Client: The site on my target, a DUF7793 domain-containing protein from Saprospira, mixes nonpolar side chains, acidic helix residues and loops with polar backbone groups. How does a nanobody suit all three?

The target: MAKEIQTEVGYLLQLGPNIAKEVYLVPEVKDIDMVKGHVQKGQEIFGAGGYCLSDIRKLKSISREVREYLKGHSTVIAAAILVNSGLSMMVGNLFIDISRPPYLARVFRKESAALKWLEEQGGILYSE

The starting nanobody: QVQLQESGGGLVQAGGSLRLSCAASGSISGIVQRGWYRQAPGKQRELVAVIFKEYTRYADSVKGRFTISRDNAKNTVYLQMDSLRPEDTAVYYCNAKDRDRPDGGYWGQGTQVTVSS

Modelled complex:
Amino acid sequence: MAKEIQTEVGYLLQLGPNIAKEVYLVPEVKDIDMVKGHVQKGQEIFGAGGYCLSDIRKLKSISREVREYLKGHSTVIAAAILVNSGLSMMVGNLFIDISRPPYLARVFRKESAALKWLEEQGGILYSE
Amino acid sequence: QVQLQESGGGLVQAGGSLRLSCAASGSISGIVQRGWYRQAPGKQRELVAVIFKEYTRYADSVKGRFTISRDNAKNTVYLQMDSLRPEDTAVYYCNAKDRDRPDGGYWGQGTQVTVSS
């Protein structure tokens, strides 16, 4: 059912009518031009008011300029940030810093827990 | 500017039913999702039910007992609450999430639901 939408930094996957998964497959995002297309495609899938699972398990760094760009273009109600280690946790904290009040952001090690939390916030997954 | 007007709260015996209503008025074209939340004393506000397009979702604690619905002609969402239990006692808030308002949209003032044993 869901189709991967490729971007220069990874891919997007629609998990439900108001939930997207974004996957970063690059170790760094230093340049706003690398991420503009990714952000634009995410906004086109949902518009404002969606829920996001951000898989940053492979991401090692994100520049200040990119963080500020993402902060200015975030339209989600809640974001679950998927990490796999202590290093990913430190990068995950940078993603939490781009959250805007009352925009909720929370870090998870397991995808299933992240999706459950997003549903508790108002996300709706497609039925299997 | 969206106004949400809640009604239908009150006191009910366990096993009883209530129907909450939430009428929306004003600049409603940006509304993308409607829902009901509740907050019991000393607890955090929690999602009860959400409706987005033709899709609905319920908290596990209310599945099979509560039903969210809407009447688009009246810009109104309803929460039918059946088989009420004392643990359903809370202030119930309606919510309307707006694509143009990143802080979670609009909230009603809340209506008290009290379920006595």
């Amino acid at each position: 059912m869901a189709k991967e939408i490729q971007t220069e930094v990874g891919y997007l996957l629609q998990l439900g009518p108001n939930i997207a998964k974004e996957v970063y497959l690059v170790p760094e995002v230093k340049d706003i031009d690398m991420v503009k297309g990714h952000v634009q495609k995410g906004q086109e899938i949902f518009g404002a008011g969606g829920y996001c699972l951000s898989d940053i398990r492979k991401l090692k760094s994100i520049s200040r300029e990119v963080r500020e760009y993402l902060k200015g273009h975030s339209t989600v109600i809640a974001a679950a940030i998927l990490v796999n280690s202590g290093l990913s946790m430190m990068v995950g904290n940078l993603f939490i810093d781009i959250s805007r009040p009352p925009y909720l952001a929370r870090v998870f090690r397991k995808e299933s827990a992240a999706l459950k939390w997003l549903e508790e916030q108002g996300g709706i997954l497609y039925s299997e | 500017q969206v106004q949400l007007q809640e009604s239908g709260g009150g006191l009910v015996q366990a096993g009883g039913s209530l129907r909450l209503s939430c009428a929306a008025s004003g600049s409603i074209s940006g509304i993308v999702q409607r829902g009901w939340y509740r907050q019991a004393p000393g607890k955090q506000r929690e999602l009860v039910a959400v409706i987005f397009k033709e899709y609905t979702r319920y908290a596990d604690s209310v599945k099979g007992r509560f039903t969210i619905s809407r009447d688009n002609a009246k810009n109104t969402v309803y929460l039918q609450m059946d088989s009420l239990r004392p643990e359903d006692t809370a202030v119930y808030y309606c919510n309307a999430k707006d694509r143009d308002r990143p802080d979670g949209g609009y909230w009603g003032q809340g209506t008290q639901v009290t379920v006595s044993s």

Consultant: We can compare each mutant with the template, meaning the best design so far. All structures and binding outcomes here are computed predictions, with nothing measured. Mutations are always in the nanobody, and numbering is sequential along each chain, not an antibody scheme.

Client: Take phenylalanine in place of Gln33, isoleucine in place of Arg99 and glycine in place of Asp100. Gln33 in CDR1 hydrogen-bonds to target Asn18 and Tyr51; in CDR3, Arg99 rests on target Ala48 and Asp100 grazes it. Is stronger binding predicted?

Consultant: No, it appears far weaker, with no reliable placement. Losing glutamine's hydrogen bonds may matter, but the three effects can't be separated.

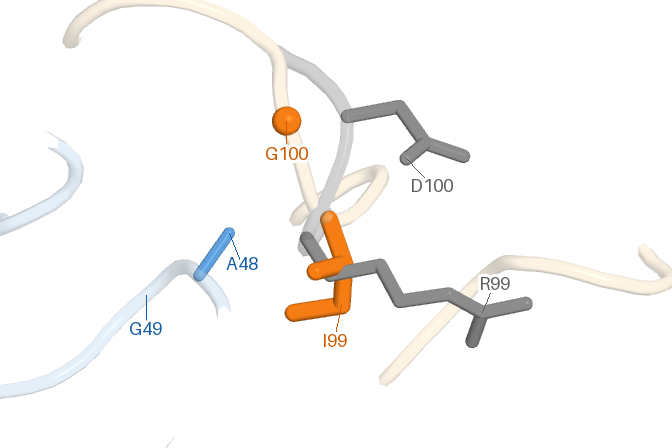
Isoleucine in place of Arg99 and glycine in place of Asp100, overlaid on the template's pose, with old side chains gray, new ones orange, and target Ala48 and Gly49 blue. Each close-up shows one of several predicted models, with close polar atoms joined by dashes; some don't hold up in repeat predictions, and the text doesn't count them.

Client: Consider phenylalanine in place of Ser29, isoleucine in place of Val32 and leucine in place of Pro102. In CDR1, Ser29 has no stable partner and Val32 brushes target Ala48; CDR3's Pro102 skims Val76 and the target's own Pro102. True or false: predicted binding strengthens.

Consultant: False; it is essentially unchanged, so the template stays. Ile32 settles against target Ala48 and Leu102 against target Pro102, while Phe29 remains unengaged. These nonpolar contacts seem to add little.

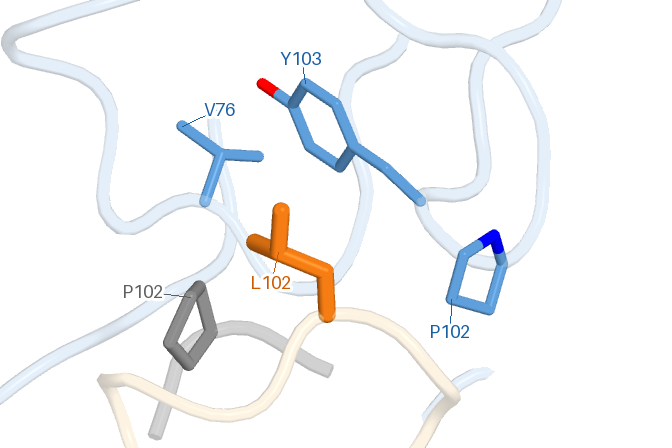
Leucine in place of nanobody Pro102, beside target Val76, Pro102 and Tyr103.

Client: What about asparagine in place of Arg57 and arginine in place of Lys97? Arg57 in CDR2 forms a salt bridge with target Glu119, and Lys97 in CDR3 leans on target Ile77. The predicted effect?

Consultant: None. Asn57 trades the bridge for contact with target Ile124, while Arg97 keeps Ile77 and hydrogen-bonds to the backbone of target Gln121. A gain may offset a loss, or neither may matter much.

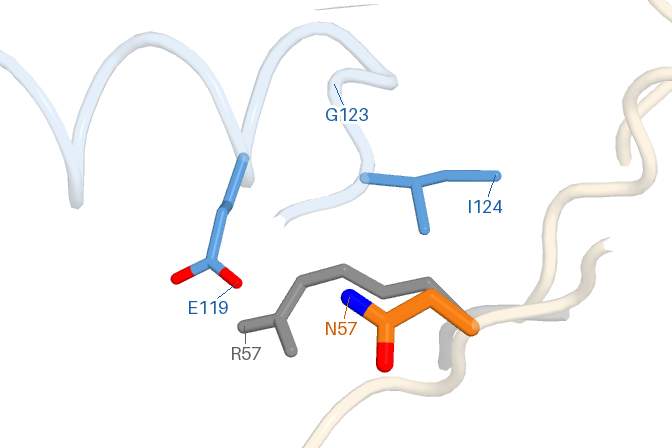
Asparagine in place of Arg57, near target Glu119 and Ile124.

Client: Within CDR2, take lysine in place of Val50, alanine in place of Phe52 and serine in place of Arg57. Val50 meets target Ile124, Phe52 covers Pro17 and Asn18, and Arg57 pairs with Glu119. Is this an improvement on the template?

Consultant: No, a large predicted step backward, without a trustworthy bound arrangement. Putting a charge against isoleucine while removing a ring and a salt bridge plausibly dismantles this patch.

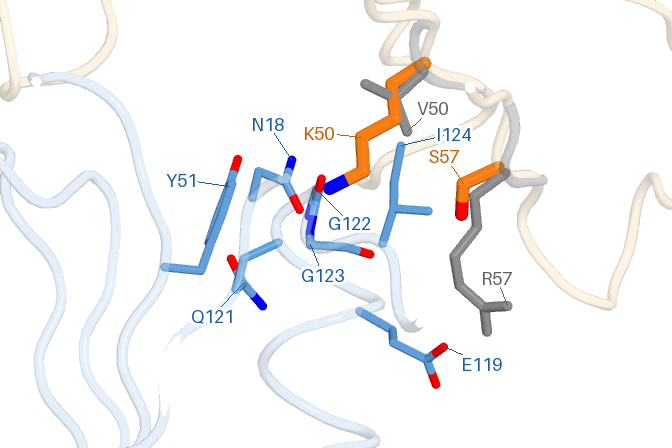
Lysine in place of Val50 and serine in place of Arg57, overlaid on the template's pose near target Asn18, Glu119 and Ile124.

Client: Is aspartate in place of Tyr55 predicted to bind more strongly? That CDR2 tyrosine lies against target Pro17 and Ile124.

Consultant: No, it appears much weaker, and no convincing complex emerges. This lone mutation suggests that a short, charged side chain cannot replace a broad ring on those nonpolar residues.

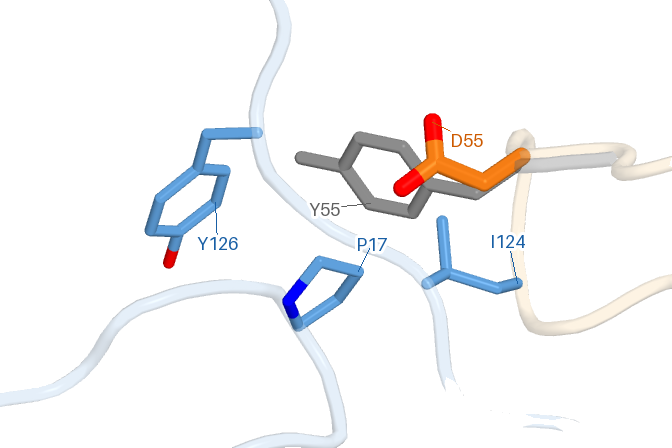
Aspartate in place of Tyr55, overlaid on the template's pose near target Pro17, Ile124 and Tyr126.

Client: Now tyrosine in place of Phe52, which covers target Pro17 and Asn18, and lysine in place of Arg57, the partner of target Glu119. True or false: binding strengthens.

Consultant: True, predicted binding improves, and this becomes the template. Tyr52 keeps both contacts, while Lys57 retains the salt bridge and also lies against target Ile124. Preserving ring and charge while adjusting the fit may explain it, though neither mutation can take sole credit.

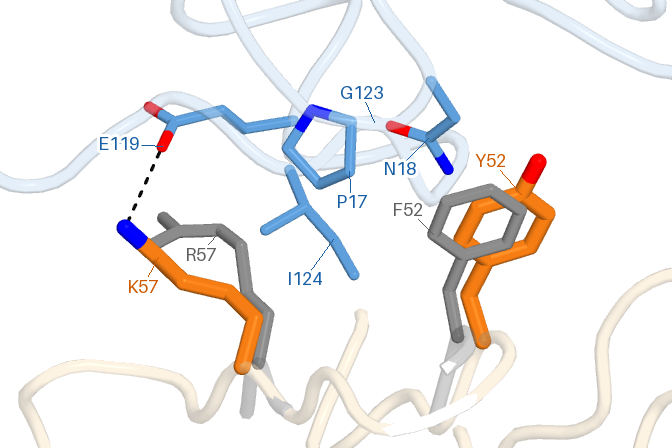
Tyrosine in place of Phe52 and lysine in place of Arg57, with target Pro17, Asn18, Glu119 and Ile124.

Client: Take glutamate in place of both Tyr52, on target Pro17 and Asn18, and Arg99, on target Ala48. A verdict on the predicted consequence?

Consultant: Decline, and a steep one. The nanobody has no dependable position. Carboxylates are costly to strip of water, so they probably suit these packing sites poorly.

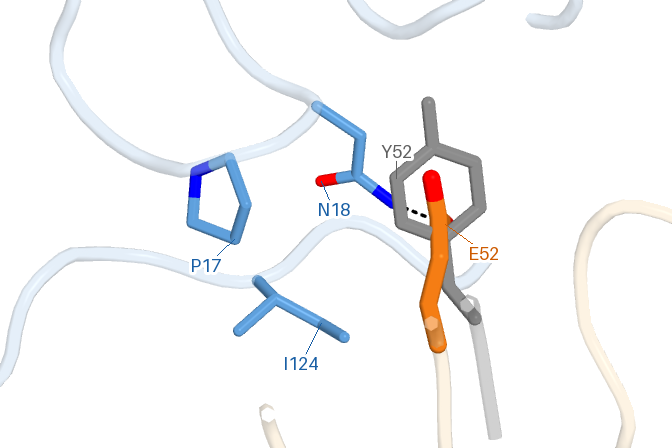
Glutamate in place of Tyr52, near target Pro17, Asn18 and Ile124.

Client: Consider tryptophan in place of Tyr55, threonine in place of Asp98 and methionine in place of Arg99. Tyr55 now touches target Pro17, Asp98 in CDR3 has no lasting contact, and Arg99 meets target Ala48. Does this improve on the template?

Consultant: Yes, a predicted improvement, and all three carry forward. Trp55 spans target Pro17 and Tyr126, Met99 reaches target Ala48, Thr75 and Val76, and Thr98 stays unengaged. Broader packing by the larger ring and flexible, nonpolar methionine is a likely reason, though their shares are unknown.

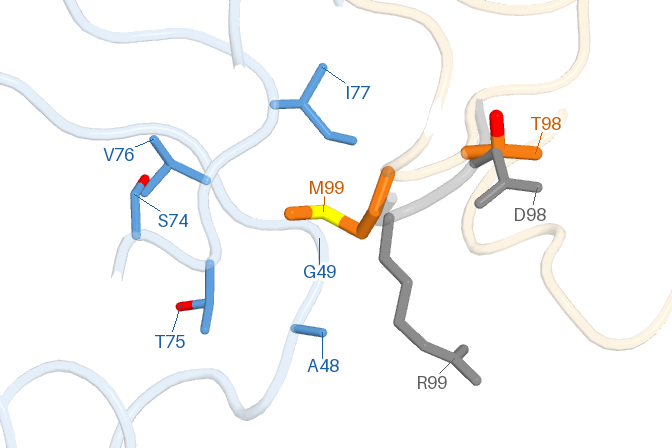
Methionine in place of Arg99 and threonine in place of Asp98, near target Ala48, Thr75 and Val76.

Client: What of asparagine in place of Tyr52, isoleucine in place of Met99 and leucine in place of Pro102? Tyr52 covers target Pro17 and Asn18, Met99 has the contacts just described, and Pro102 grazes target Pro101, Pro102 and Tyr103. Is stronger binding expected?

Consultant: No, it appears far weaker, with no credible placement. Leucine at 102 is tolerated in an earlier mutant, so suspicion falls on the lost ring or the branched isoleucine.

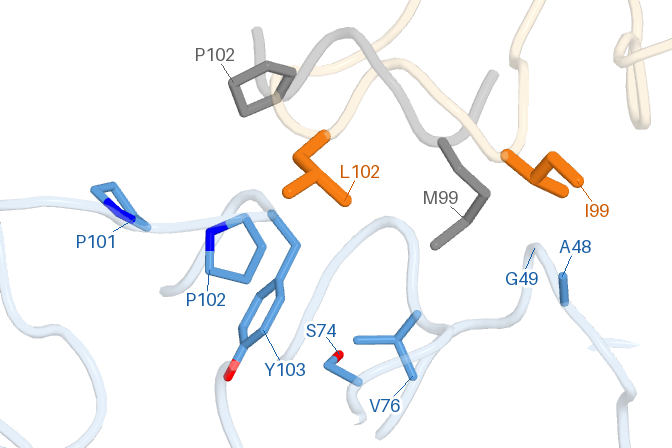
Isoleucine in place of Met99 and leucine in place of nanobody Pro102, overlaid on the template's pose near target Ala48, Val76 and Pro102.

Client: Take arginine in place of Pro102 alone, where proline only skims target residues 101 to 103. True or false: binding strengthens.

Consultant: True, computed binding improves, making this the template. Arg102 hydrogen-bonds to the backbone of target Ser74 and Val76 and lies along target Ile77, Pro102 and Tyr103, although Met99 loses Val76. Arginine's length probably lets it deliver hydrogen-bond donors to carbonyls, which proline cannot do.

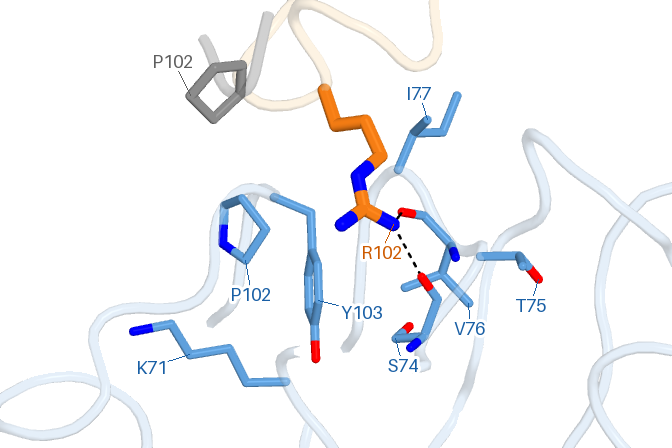
Arginine in place of nanobody Pro102, among target Ser74, Val76, Ile77, Pro102 and Tyr103.

Client: Now phenylalanine in place of Val32, isoleucine in place of Gln33 and histidine in place of Lys57. Here Val32 touches target Gly49, Gln33 hydrogen-bonds to target Tyr51 and the Gly122 backbone, and Lys57 engages target Glu119 and Ile124. The predicted effect?

Consultant: Decline. Phe32 contacts target Ala48 and Gly49, Ile33 rests on Tyr51, and His57 keeps Ile124. The hydrogen bonds and salt bridge disappear, and packing apparently fails to compensate.

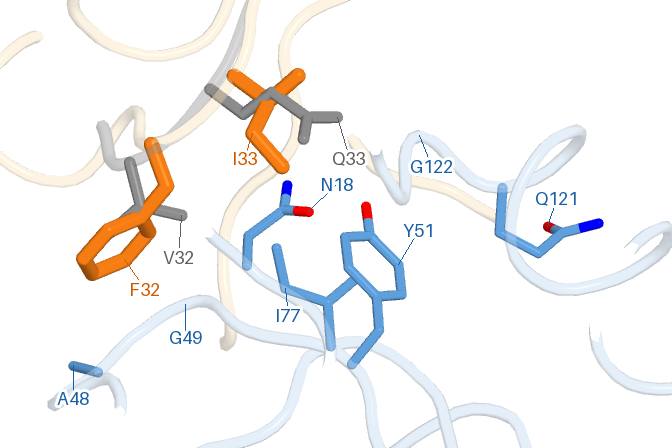
Isoleucine in place of Gln33 and phenylalanine in place of Val32, near target Ala48, Gly49, Tyr51 and Gly122.

Client: Is tyrosine in place of Arg102, which bonds to the backbone of target Ser74 and Val76, an improvement on the template?

Consultant: No, a predicted step backward. Tyr102 sits against target Pro101 and Pro102 but makes neither bond, suggesting that bulk alone cannot stand in for arginine.

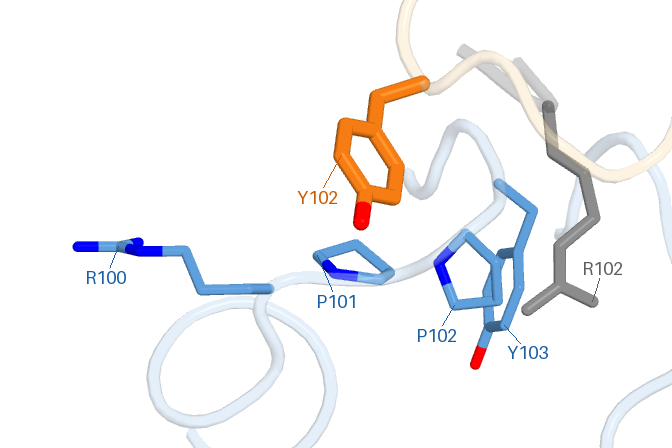
Tyrosine in place of Arg102, with the template overlaid on the new pose, near target Pro101, Pro102 and Tyr103.

Client: Consider threonine in place of Tyr52, on target Pro17 and Asn18, and tyrosine in place of Gly104, a CDR3 residue brushing target Leu104. Is this mutant predicted to bind more strongly?

Consultant: No, far more weakly, and its placement is uncertain. Threonine may be too small to replace the ring, or a bulky residue at 104 may disturb the loop.

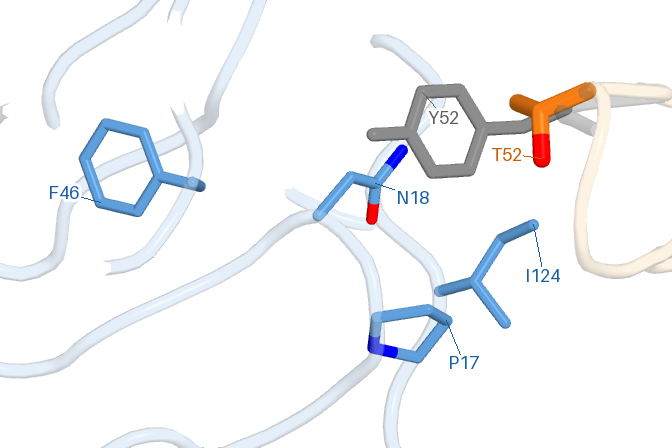
Threonine in place of Tyr52, overlaid on the template's pose near target Pro17, Asn18 and Phe46.

Client: Take glycine in place of Gln33, which bonds to target Tyr51 and Gly122, and tryptophan in place of Gly104, lightly touching target Leu104. True or false: binding strengthens.

Consultant: False; modelled binding gets much weaker. The nanobody shifts, neither new residue holds a contact, and Lys57 leaves target Ile124. Losing a polar anchor, crowding CDR3 or both could be responsible.

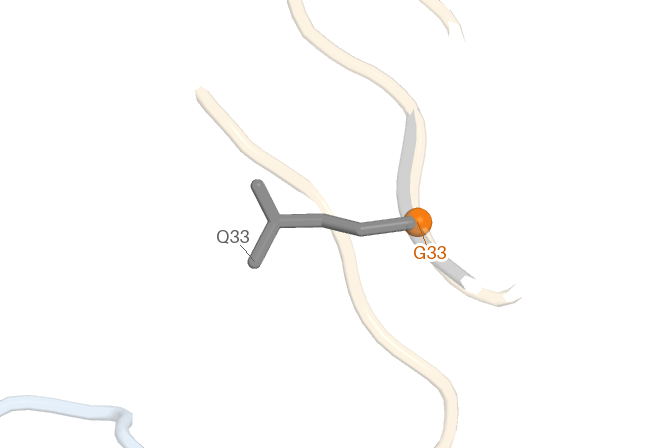
Glycine in place of Gln33, with the template overlaid on the new pose and no target residue near enough to draw.

Client: What about asparagine in place of Tyr52, arginine in place of Thr98 and glutamate in place of Met99? Tyr52 covers target Pro17 and Asn18, Thr98 grazes Ile77, and Met99 meets Ala48 and Thr75. A verdict on the prediction?

Consultant: Decline, a large one, with no well-defined complex to explain it. Polar replacements for two packing residues are a plausible cause, though Arg98 may contribute.

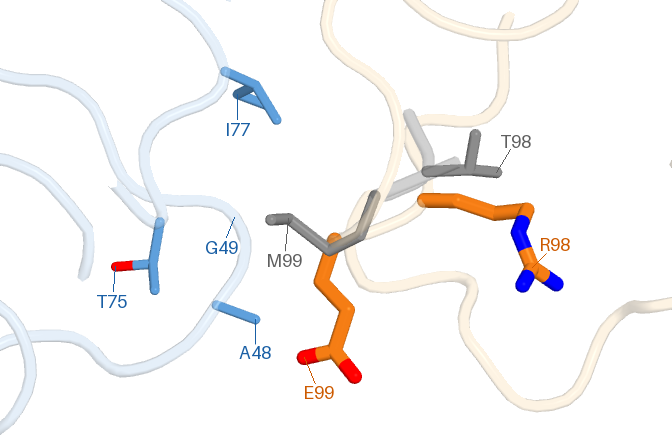
Glutamate in place of Met99 and arginine in place of Thr98, overlaid on the template's pose near target Ala48, Thr75 and Ile77.

Client: Which design comes out best?

Consultant: The one carrying Tyr52, Trp55, Lys57, Thr98, Met99 and Arg102. It is predicted to bind far better than the start, with moderate confidence in its interface.

Its sequence: QVQLQESGGGLVQAGGSLRLSCAASGSISGIVQRGWYRQAPGKQRELVAVIYKEWTKYADSVKGRFTISRDNAKNTVYLQMDSLRPEDTAVYYCNAKTMDRRDGGYWGQGTQVTVSS

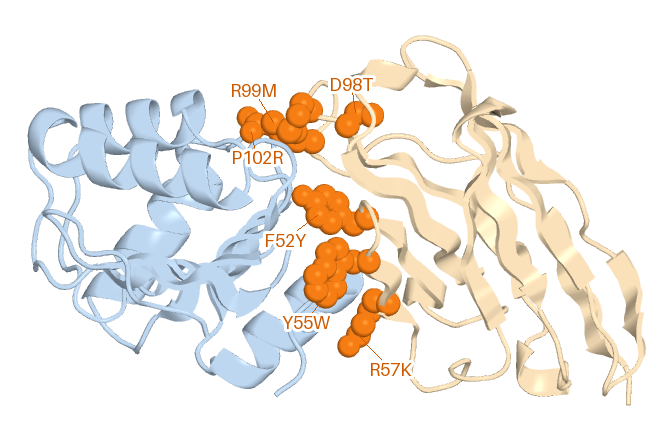
The whole final complex, target pale blue and nanobody pale orange, with side chains that differ from the start as orange spheres.

Client: So what does this target want from a binder?

Consultant: The predictions favor aromatic rings at nanobody positions 52 and 55 around target Pro17, with Val50 against target Ile124. Lys57 pairs with target Glu119, though one mutant does without that bridge at no net cost. In CDR3, they favor methionine at 99 over target Ala48 and Thr75, a long basic residue at 97 along Ile77, and arginine at 102 bonding to the Ser74 and Val76 backbone, the only gain traced to a single mutation. Gln33 supplies hydrogen bonds to target Tyr51 and Gly122.

They disfavor aspartate at 55 and trading Arg102 for tyrosine. Less certainly, because these mutations come in combinations, they disfavor losing the ring at 52, replacing Gln33, lysine at 50, glutamate or isoleucine at 99, and large rings in place of Gly104.